Designing a minibinder against a DUF6935 domain

A tyrosine, with a broad ring for packing and a hydroxyl for hydrogen bonding, sits on a helix of our target, the DUF6935 domain-containing protein from Erysipelotrichia bacterium. What should a binder offer it and its neighbors?

Target sequence: MEKTFTYEKIPQNVEELKALSNLHDEYEVASLVVLVLAAYEHNVEEMINMYDYLNGPSEVSRYQRQFIDDRLKGKEYVARSYFNGTSPENNYTPEIPYSITVRDNPYSYDQEGYVTLFITSSGADSDRKVQLRKKGDQYFLWECYLWPDIRIPVKDDPWA

Starting binder, a 64-residue minibinder: QDFASFTSERALFQFHERLAEEGDVEAGERALQQVGDALRASGSPFSDEEVDILIEFMLRMLRQ

A model of the two together, with the target as the first chain:
Amino acid sequence: MEKTFTYEKIPQNVEELKALSNLHDEYEVASLVVLVLAAYEHNVEEMINMYDYLNGPSEVSRYQRQFIDDRLKGKEYVARSYFNGTSPENNYTPEIPYSITVRDNPYSYDQEGYVTLFITSSGADSDRKVQLRKKGDQYFLWECYLWPDIRIPVKDDPWA
Amino acid sequence: QDFASFTSERALFQFHERLAEEGDVEAGERALQQVGDALRASGSPFSDEEVDILIEFMLRMLRQ
């Protein structure tokens, strides 16, 4: 199964993020992880606040904050690569409204209380994933695996 | 401790925090390499690429 979500803008803070979803649909929550990562290049502190909101009861530690910086600072295209219509050739520049497609596989629900969903990066040969954890009727980010190497934009590649 | 039991970023970063507090950089580096090897060898939720970026990051932080 796959679902596509469209958003008119990248949320600028937790209140705008809350307005986009009640966190009941795990596919929608997975798509929000992409939106929140994409907010890094606009406002790092608000991105961290929104990422912490998606984590729910789990805290974003100092080391997790440093890891996010290590993966995204100077590499903001990594987040953009998960939007439909992006490629290394267009500097991973999505059209507005932003569009994100989320997929499952036969194993997505194998662990009780968790779900693993997949998102295609236009800069990778294989889908990347997020794991969500259910609390009541809501889903929260448990583990984010959207960080692995994404091909650099053509404009930055000296061998392109 | 069973190194393959680190099945989340939170668990890994808590372990790294403890290694940093102990202050023995060489022992900490060996422990992190053993964790990486165990996670790649087991059926962990991390892909090899994810293990590589996590271990590389934690080694860099340990050395500073």

All structures and binding outcomes here are computed, not measured. Every substitution is in the binder, and each design is compared with the parent, the best design so far.

Design 1. The starting binder has no reliable placement on the target, so Arg10, in its first helix, has no assignable contacts. What does R10Y do? Prediction: it is deleterious. Trading a charge for a ring leaves the binding mode unresolved, so no contact explains the loss.

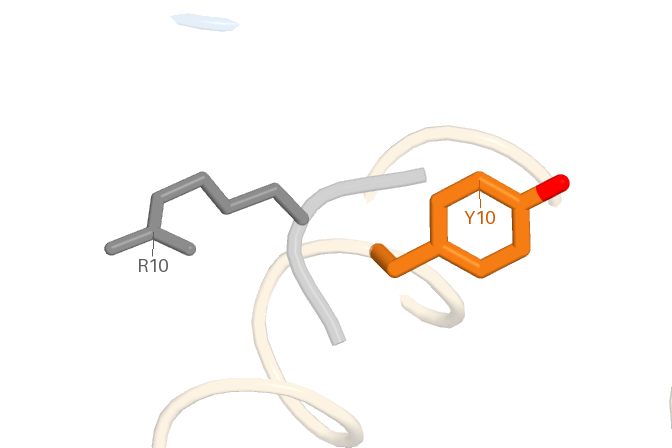
R10Y, with the old binder overlaid on the new pose and no target residue near enough to draw; close-ups show old side chains gray, new ones orange and target residues blue. Throughout, dashed lines are the polar contacts of just the one model drawn; some don't hold up in repeat predictions, and the text doesn't count them.

Design 2. Gln14 in helix 1 and Glu50 and Met61 in helix 3 likewise have no known partners. How does Q14A+E50D+M61Q fare? Prediction: a gain, and this becomes the parent. A binding mode emerges, with Asp50 grazing target Tyr145 and Pro148, Gln61 against target Tyr63, and Ala14 making no lasting contact. The credit cannot be divided among them.

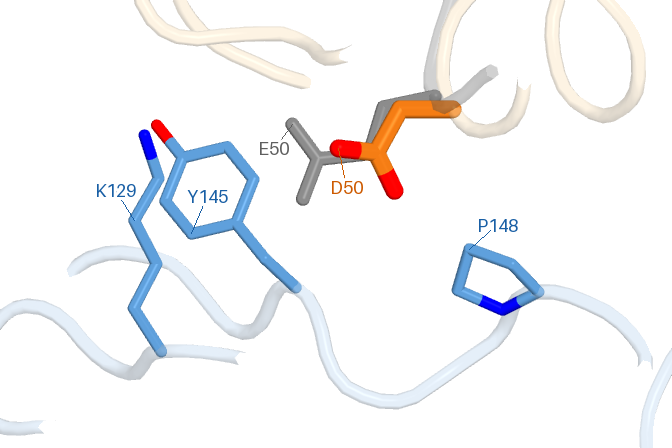
E50D beside target Lys129, Tyr145 and Pro148.

Design 3. Binder loop residues Ser8 and Phe46 rest on target Glu143 and Tyr145, respectively, while Arg60 in helix 3 forms a salt bridge with target Asp70. What follows from S8A+F46Y+R60I? Prediction: it binds far worse. The binder can no longer be placed reliably. Isoleucine cannot keep the salt bridge, a plausible cause, though the other substitutions may contribute.

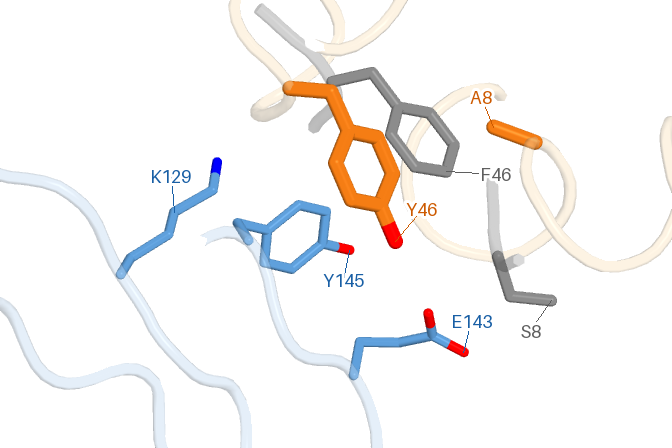
F46Y and S8A overlaid on the parent's pose, with target Lys129, Glu143 and Tyr145.

Design 4. Binder Phe46 again lies against target Tyr145. What about F46N alone? Prediction: a large loss, with no dependable pose. This time the substitution is isolated, and small, polar asparagine probably cannot replace the packing surface of an aromatic ring.

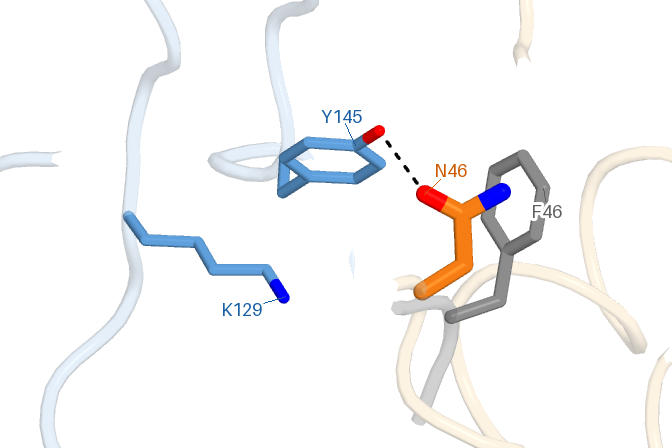
F46N near target Lys129 and Tyr145.

Design 5. Binder Ser8 touches target Glu143. Does the methyl group added by S8T matter? Prediction: it greatly strengthens binding, giving a new parent. Thr8 contacts target Trp142 as well as Glu143. It may add packing while keeping a hydroxyl, which often stabilizes the start of a helix.

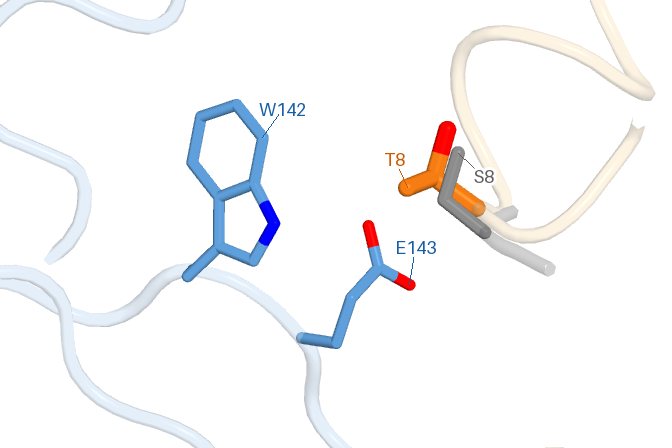
S8T beside target Trp142 and Glu143.

Design 6. In this parent, Ala38 in helix 2 has no persistent partner, Asp50 lies on target Tyr145, and Gln61 brushes target Gln66. What happens with A38E+D50E+Q61M? Prediction: the complex is strongly destabilized, and its pose becomes uncertain. Reversing two substitutions from design 2 may be responsible, but the new charge at position 38 confounds the comparison.

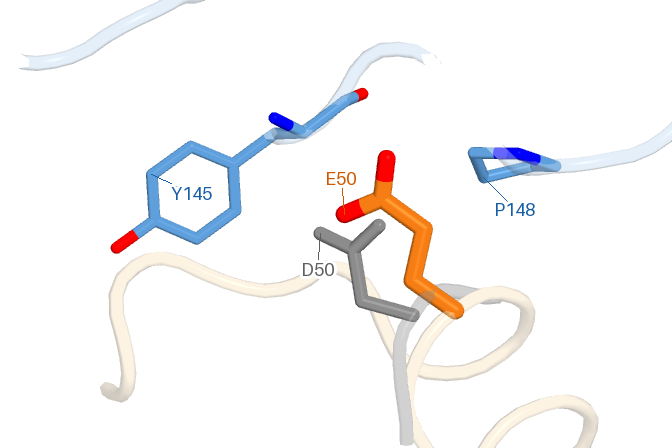
D50E overlaid on the parent's pose, with target Tyr145 and Pro148.

Design 7. In helix 1, Phe13 nestles against target Tyr63, Gln64 and Phe67, and Glu17 also meets Tyr63. Binder loop residue Pro45 makes a backbone hydrogen bond to target Lys129. Where does F13V+E17F+P45A lead? Prediction: to much weaker binding, with no trustworthy placement. Valine probably covers too little of the aromatic patch, although its effect is not isolated.

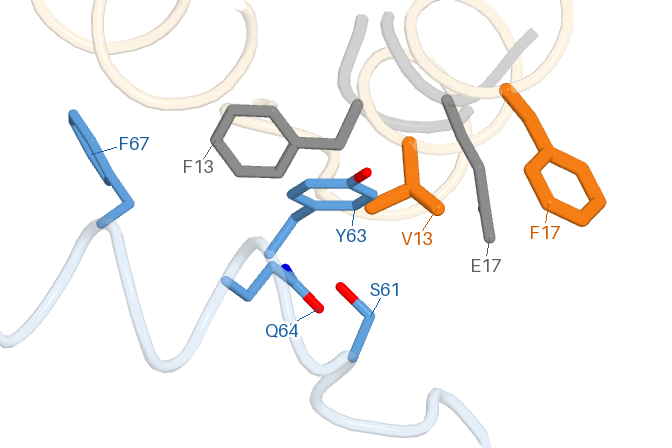
F13V and E17F overlaid on the parent's pose, with target Ser61, Tyr63, Gln64 and Phe67.

Design 8. Binder Thr8 contacts target Trp142 and Glu143, while binder Glu17 leans on target Tyr63 and Ala20 just reaches it. How does T8I+E17W+A20M compare? Prediction: it is highly deleterious. No clear binding mode survives. Losing the threonine hydroxyl or crowding Tyr63 with larger side chains could each be the reason.

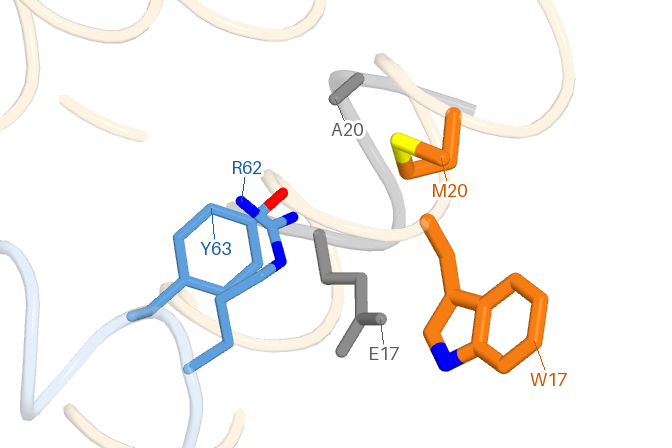
E17W and A20M overlaid on the parent's pose, with target Arg62 and Tyr63.

Design 9. His16 in helix 1 sits against target Tyr63, and binder Pro45 has its backbone bond to target Lys129. What does H16F+P45M bring? Prediction: it binds better and is carried forward. Phe16 stays on Tyr63. Met45 keeps the backbone bond and spreads across target Thr116, Lys129, Gln131 and Tyr145. That added nonpolar packing is a likely source of the gain, though Phe16 may share the credit.

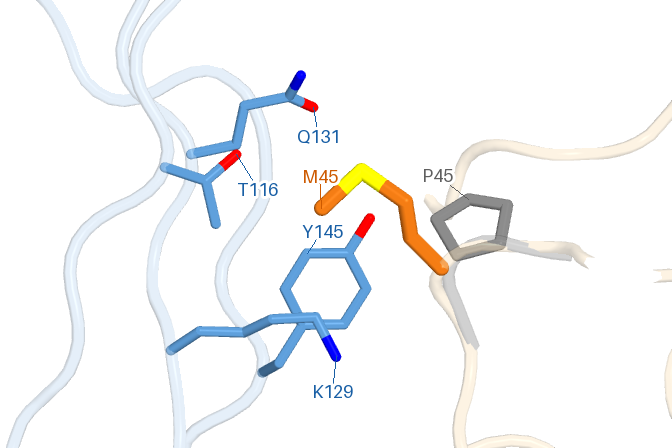
P45M with target Thr116, Lys129, Gln131 and Tyr145.

Design 10. Binder Phe13 covers target Tyr63, Gln64 and Phe67, and Ile53 in helix 3 fits among target Phe67, Arg71, Trp147 and Pro148. What is the effect of F13L+I53E? Prediction: a severe loss, leaving the pose undefined. Even with Arg71 nearby, a carboxylate probably suits this largely nonpolar site poorly. Removing the ring at position 13 may also cost packing.

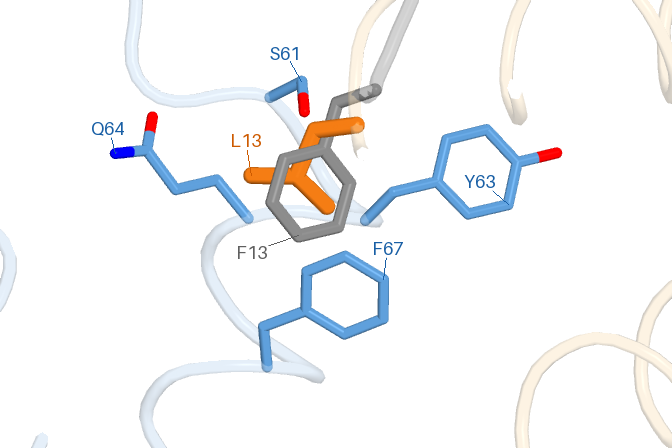
F13L near target Ser61, Tyr63, Gln64 and Phe67.

Design 11. Binder Glu9 and Arg10 both make backbone hydrogen bonds to target Glu143, whose charge is like the first and forms a salt bridge with the second. Arg10 also bonds to target Ser58 and the backbone of Trp142, on which it rests. Binder Ala20 skims target Tyr63. What comes of E9Q+R10Q+A20V? Prediction: it is beneficial and becomes the parent. Both glutamines keep the backbone bonds and add hydrogen bonds to Glu143, and Gln9 also packs there and bonds to the backbone of target Cys144. Gln10 retains the Trp142 contacts but gives up the salt bridge and Ser58, while Val20 settles onto Tyr63. Relief of charge repulsion and fuller packing are both plausible explanations.

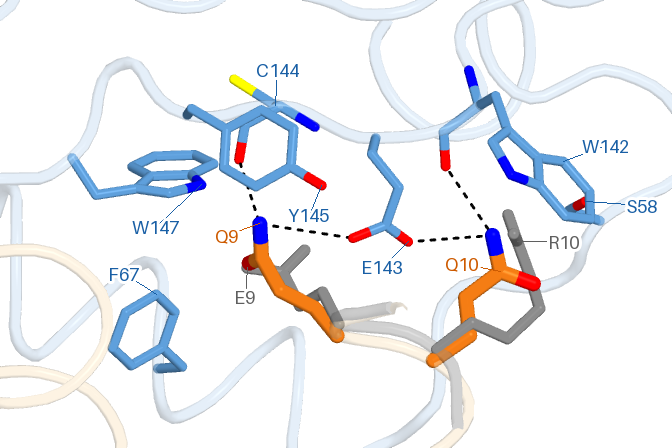
E9Q and R10Q with target Ser58, Phe67, Trp142, Glu143, Cys144, Tyr145 and Trp147.

Design 12. Binder Thr8 now rests only on target Glu143, while binder Phe16 and Glu17 both meet target Tyr63. How does T8L+F16Y+E17G perform? Prediction: it binds much worse and has no reliable pose. Glycine removes a contacting side chain and may loosen helix 1, while leucine lacks the threonine hydroxyl. No single cause can be assigned.

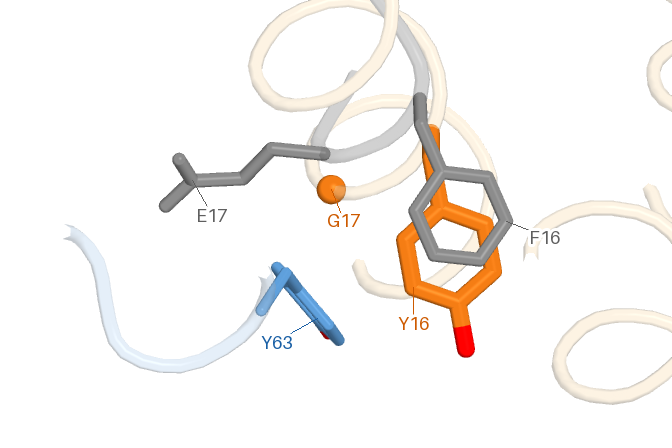
E17G and F16Y overlaid on the parent's pose, with target Tyr63.

Design 13. Ala41 in helix 2 has no regular contact with the target. Does A41R change anything? Prediction: it is neutral, and the parent stays. Arginine finds no lasting partner either, which suggests that this position lies outside the interface.

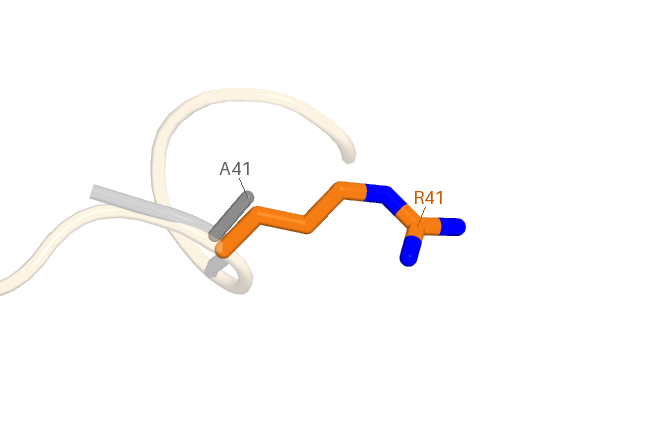
A41R, with no target residue near enough to draw.

Design 14. Binder Gln10 hydrogen bonds to target Glu143 and the backbone of Trp142, and lies against Trp142. Neither Ala41 nor Glu56, in helix 3, engages the target. What about Q10R+A41R+E56D? Prediction: essentially no change, so the parent is kept. Arg10 regains target Ser58 and holds the backbone bonds, but forms no salt bridge. Binder Gln9 trades its side-chain contacts with Glu143 for packing on target Tyr145, while Arg41 and Asp56 remain unengaged. These exchanges may cancel, hinting that the gain in design 11 owes more to position 9 or 20.

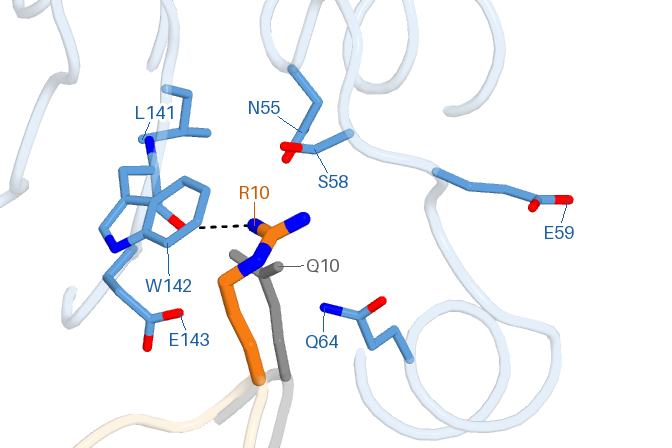
Q10R with target Asn55, Ser58, Glu59, Gln64, Leu141, Trp142 and Glu143.

Design 15. Binder Val20 touches target Tyr63, Met45 now lies along target Lys129, Gln131 and Tyr145, and Phe46 shares Tyr145. What does V20T+M45I+F46Y do? Prediction: it weakens binding. Thr20 adds a hydrogen bond to Tyr63 and Tyr46 stays on Tyr145, but Ile45 misses Gln131. Elsewhere, binder Thr8 picks up target Trp142 and Gln10 picks up target Ser58, while both glutamines lose side-chain bonds to Glu143. Those lost bonds and isoleucine's shorter reach may outweigh the additions.

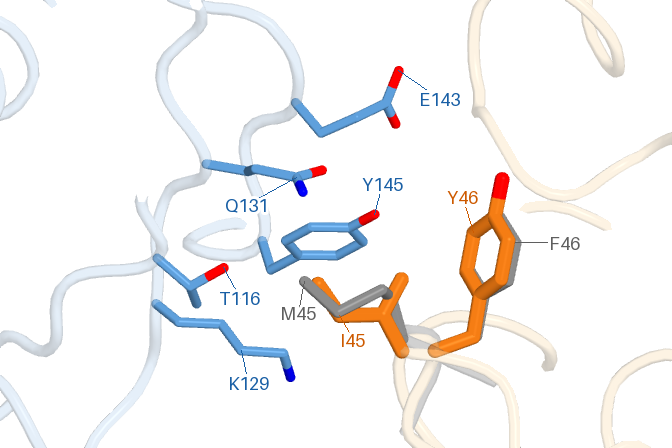
M45I and F46Y with target Thr116, Lys129, Gln131, Glu143 and Tyr145.

Design 16. Ser5, in the binder's opening loop, has no consistent target partner. What is the result of S5R? Prediction: a neutral change, which is not carried forward. Arg5 is equally unengaged, so its charge apparently adds nothing to the interface.

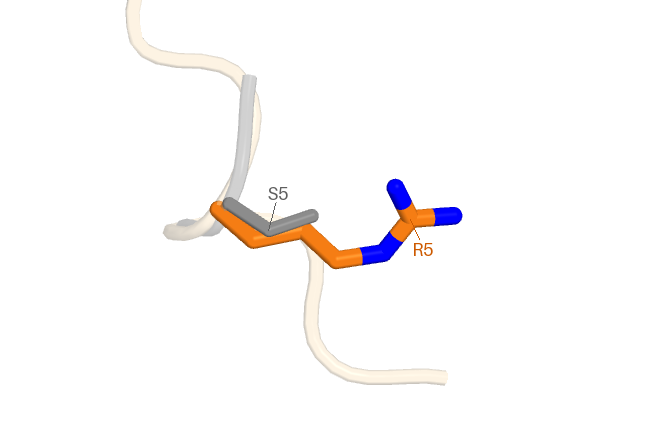
S5R, with no target residue near enough to draw.

The best overall is design 11, which carries S8T+E9Q+R10Q+Q14A+H16F+A20V+P45M+E50D+M61Q. It is predicted to bind far better than the start, with a confidently modelled interface.

Final binder: QDFASFTTQQALFAFFERLVEEGDVEAGERALQQVGDALRASGSMFSDEDVDILIEFMLRQLRQ

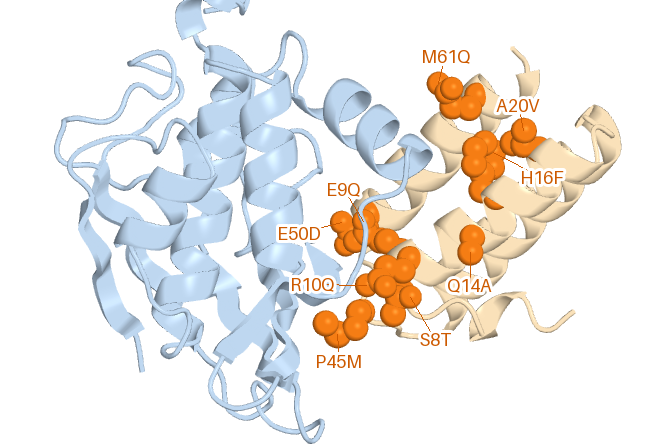
The final complex, with the target pale blue, the binder pale orange and side chains that differ from the start as orange spheres.

What, then, does this target want? Around target Tyr63 and Phe67, the predictions favor mostly nonpolar packing from binder Phe13, Phe16 and Val20, alongside Glu17, and from Ile53, Leu54 and Phe57. Binder Arg60 supplies a positive charge opposite target Asp70.

Along the target strand bearing Trp142, Glu143 and Cys144, they favor threonine at binder position 8, followed by hydrogen-bonding residues: neutral glutamine at 9, and glutamine or arginine at 10. Near target Tyr145, they favor a long, flexible methionine at binder position 45, phenylalanine at 46 and a short aspartate at 50, with Glu49 against target Pro148.

The clearest thing to avoid is asparagine in place of the ring at 46. Shrinking Phe13, charging position 53, removing Arg60, and replacing Thr8 or Glu17 all accompany large predicted losses, but only in combination with other substitutions. Arginine at binder position 5 or 41 brings no predicted benefit.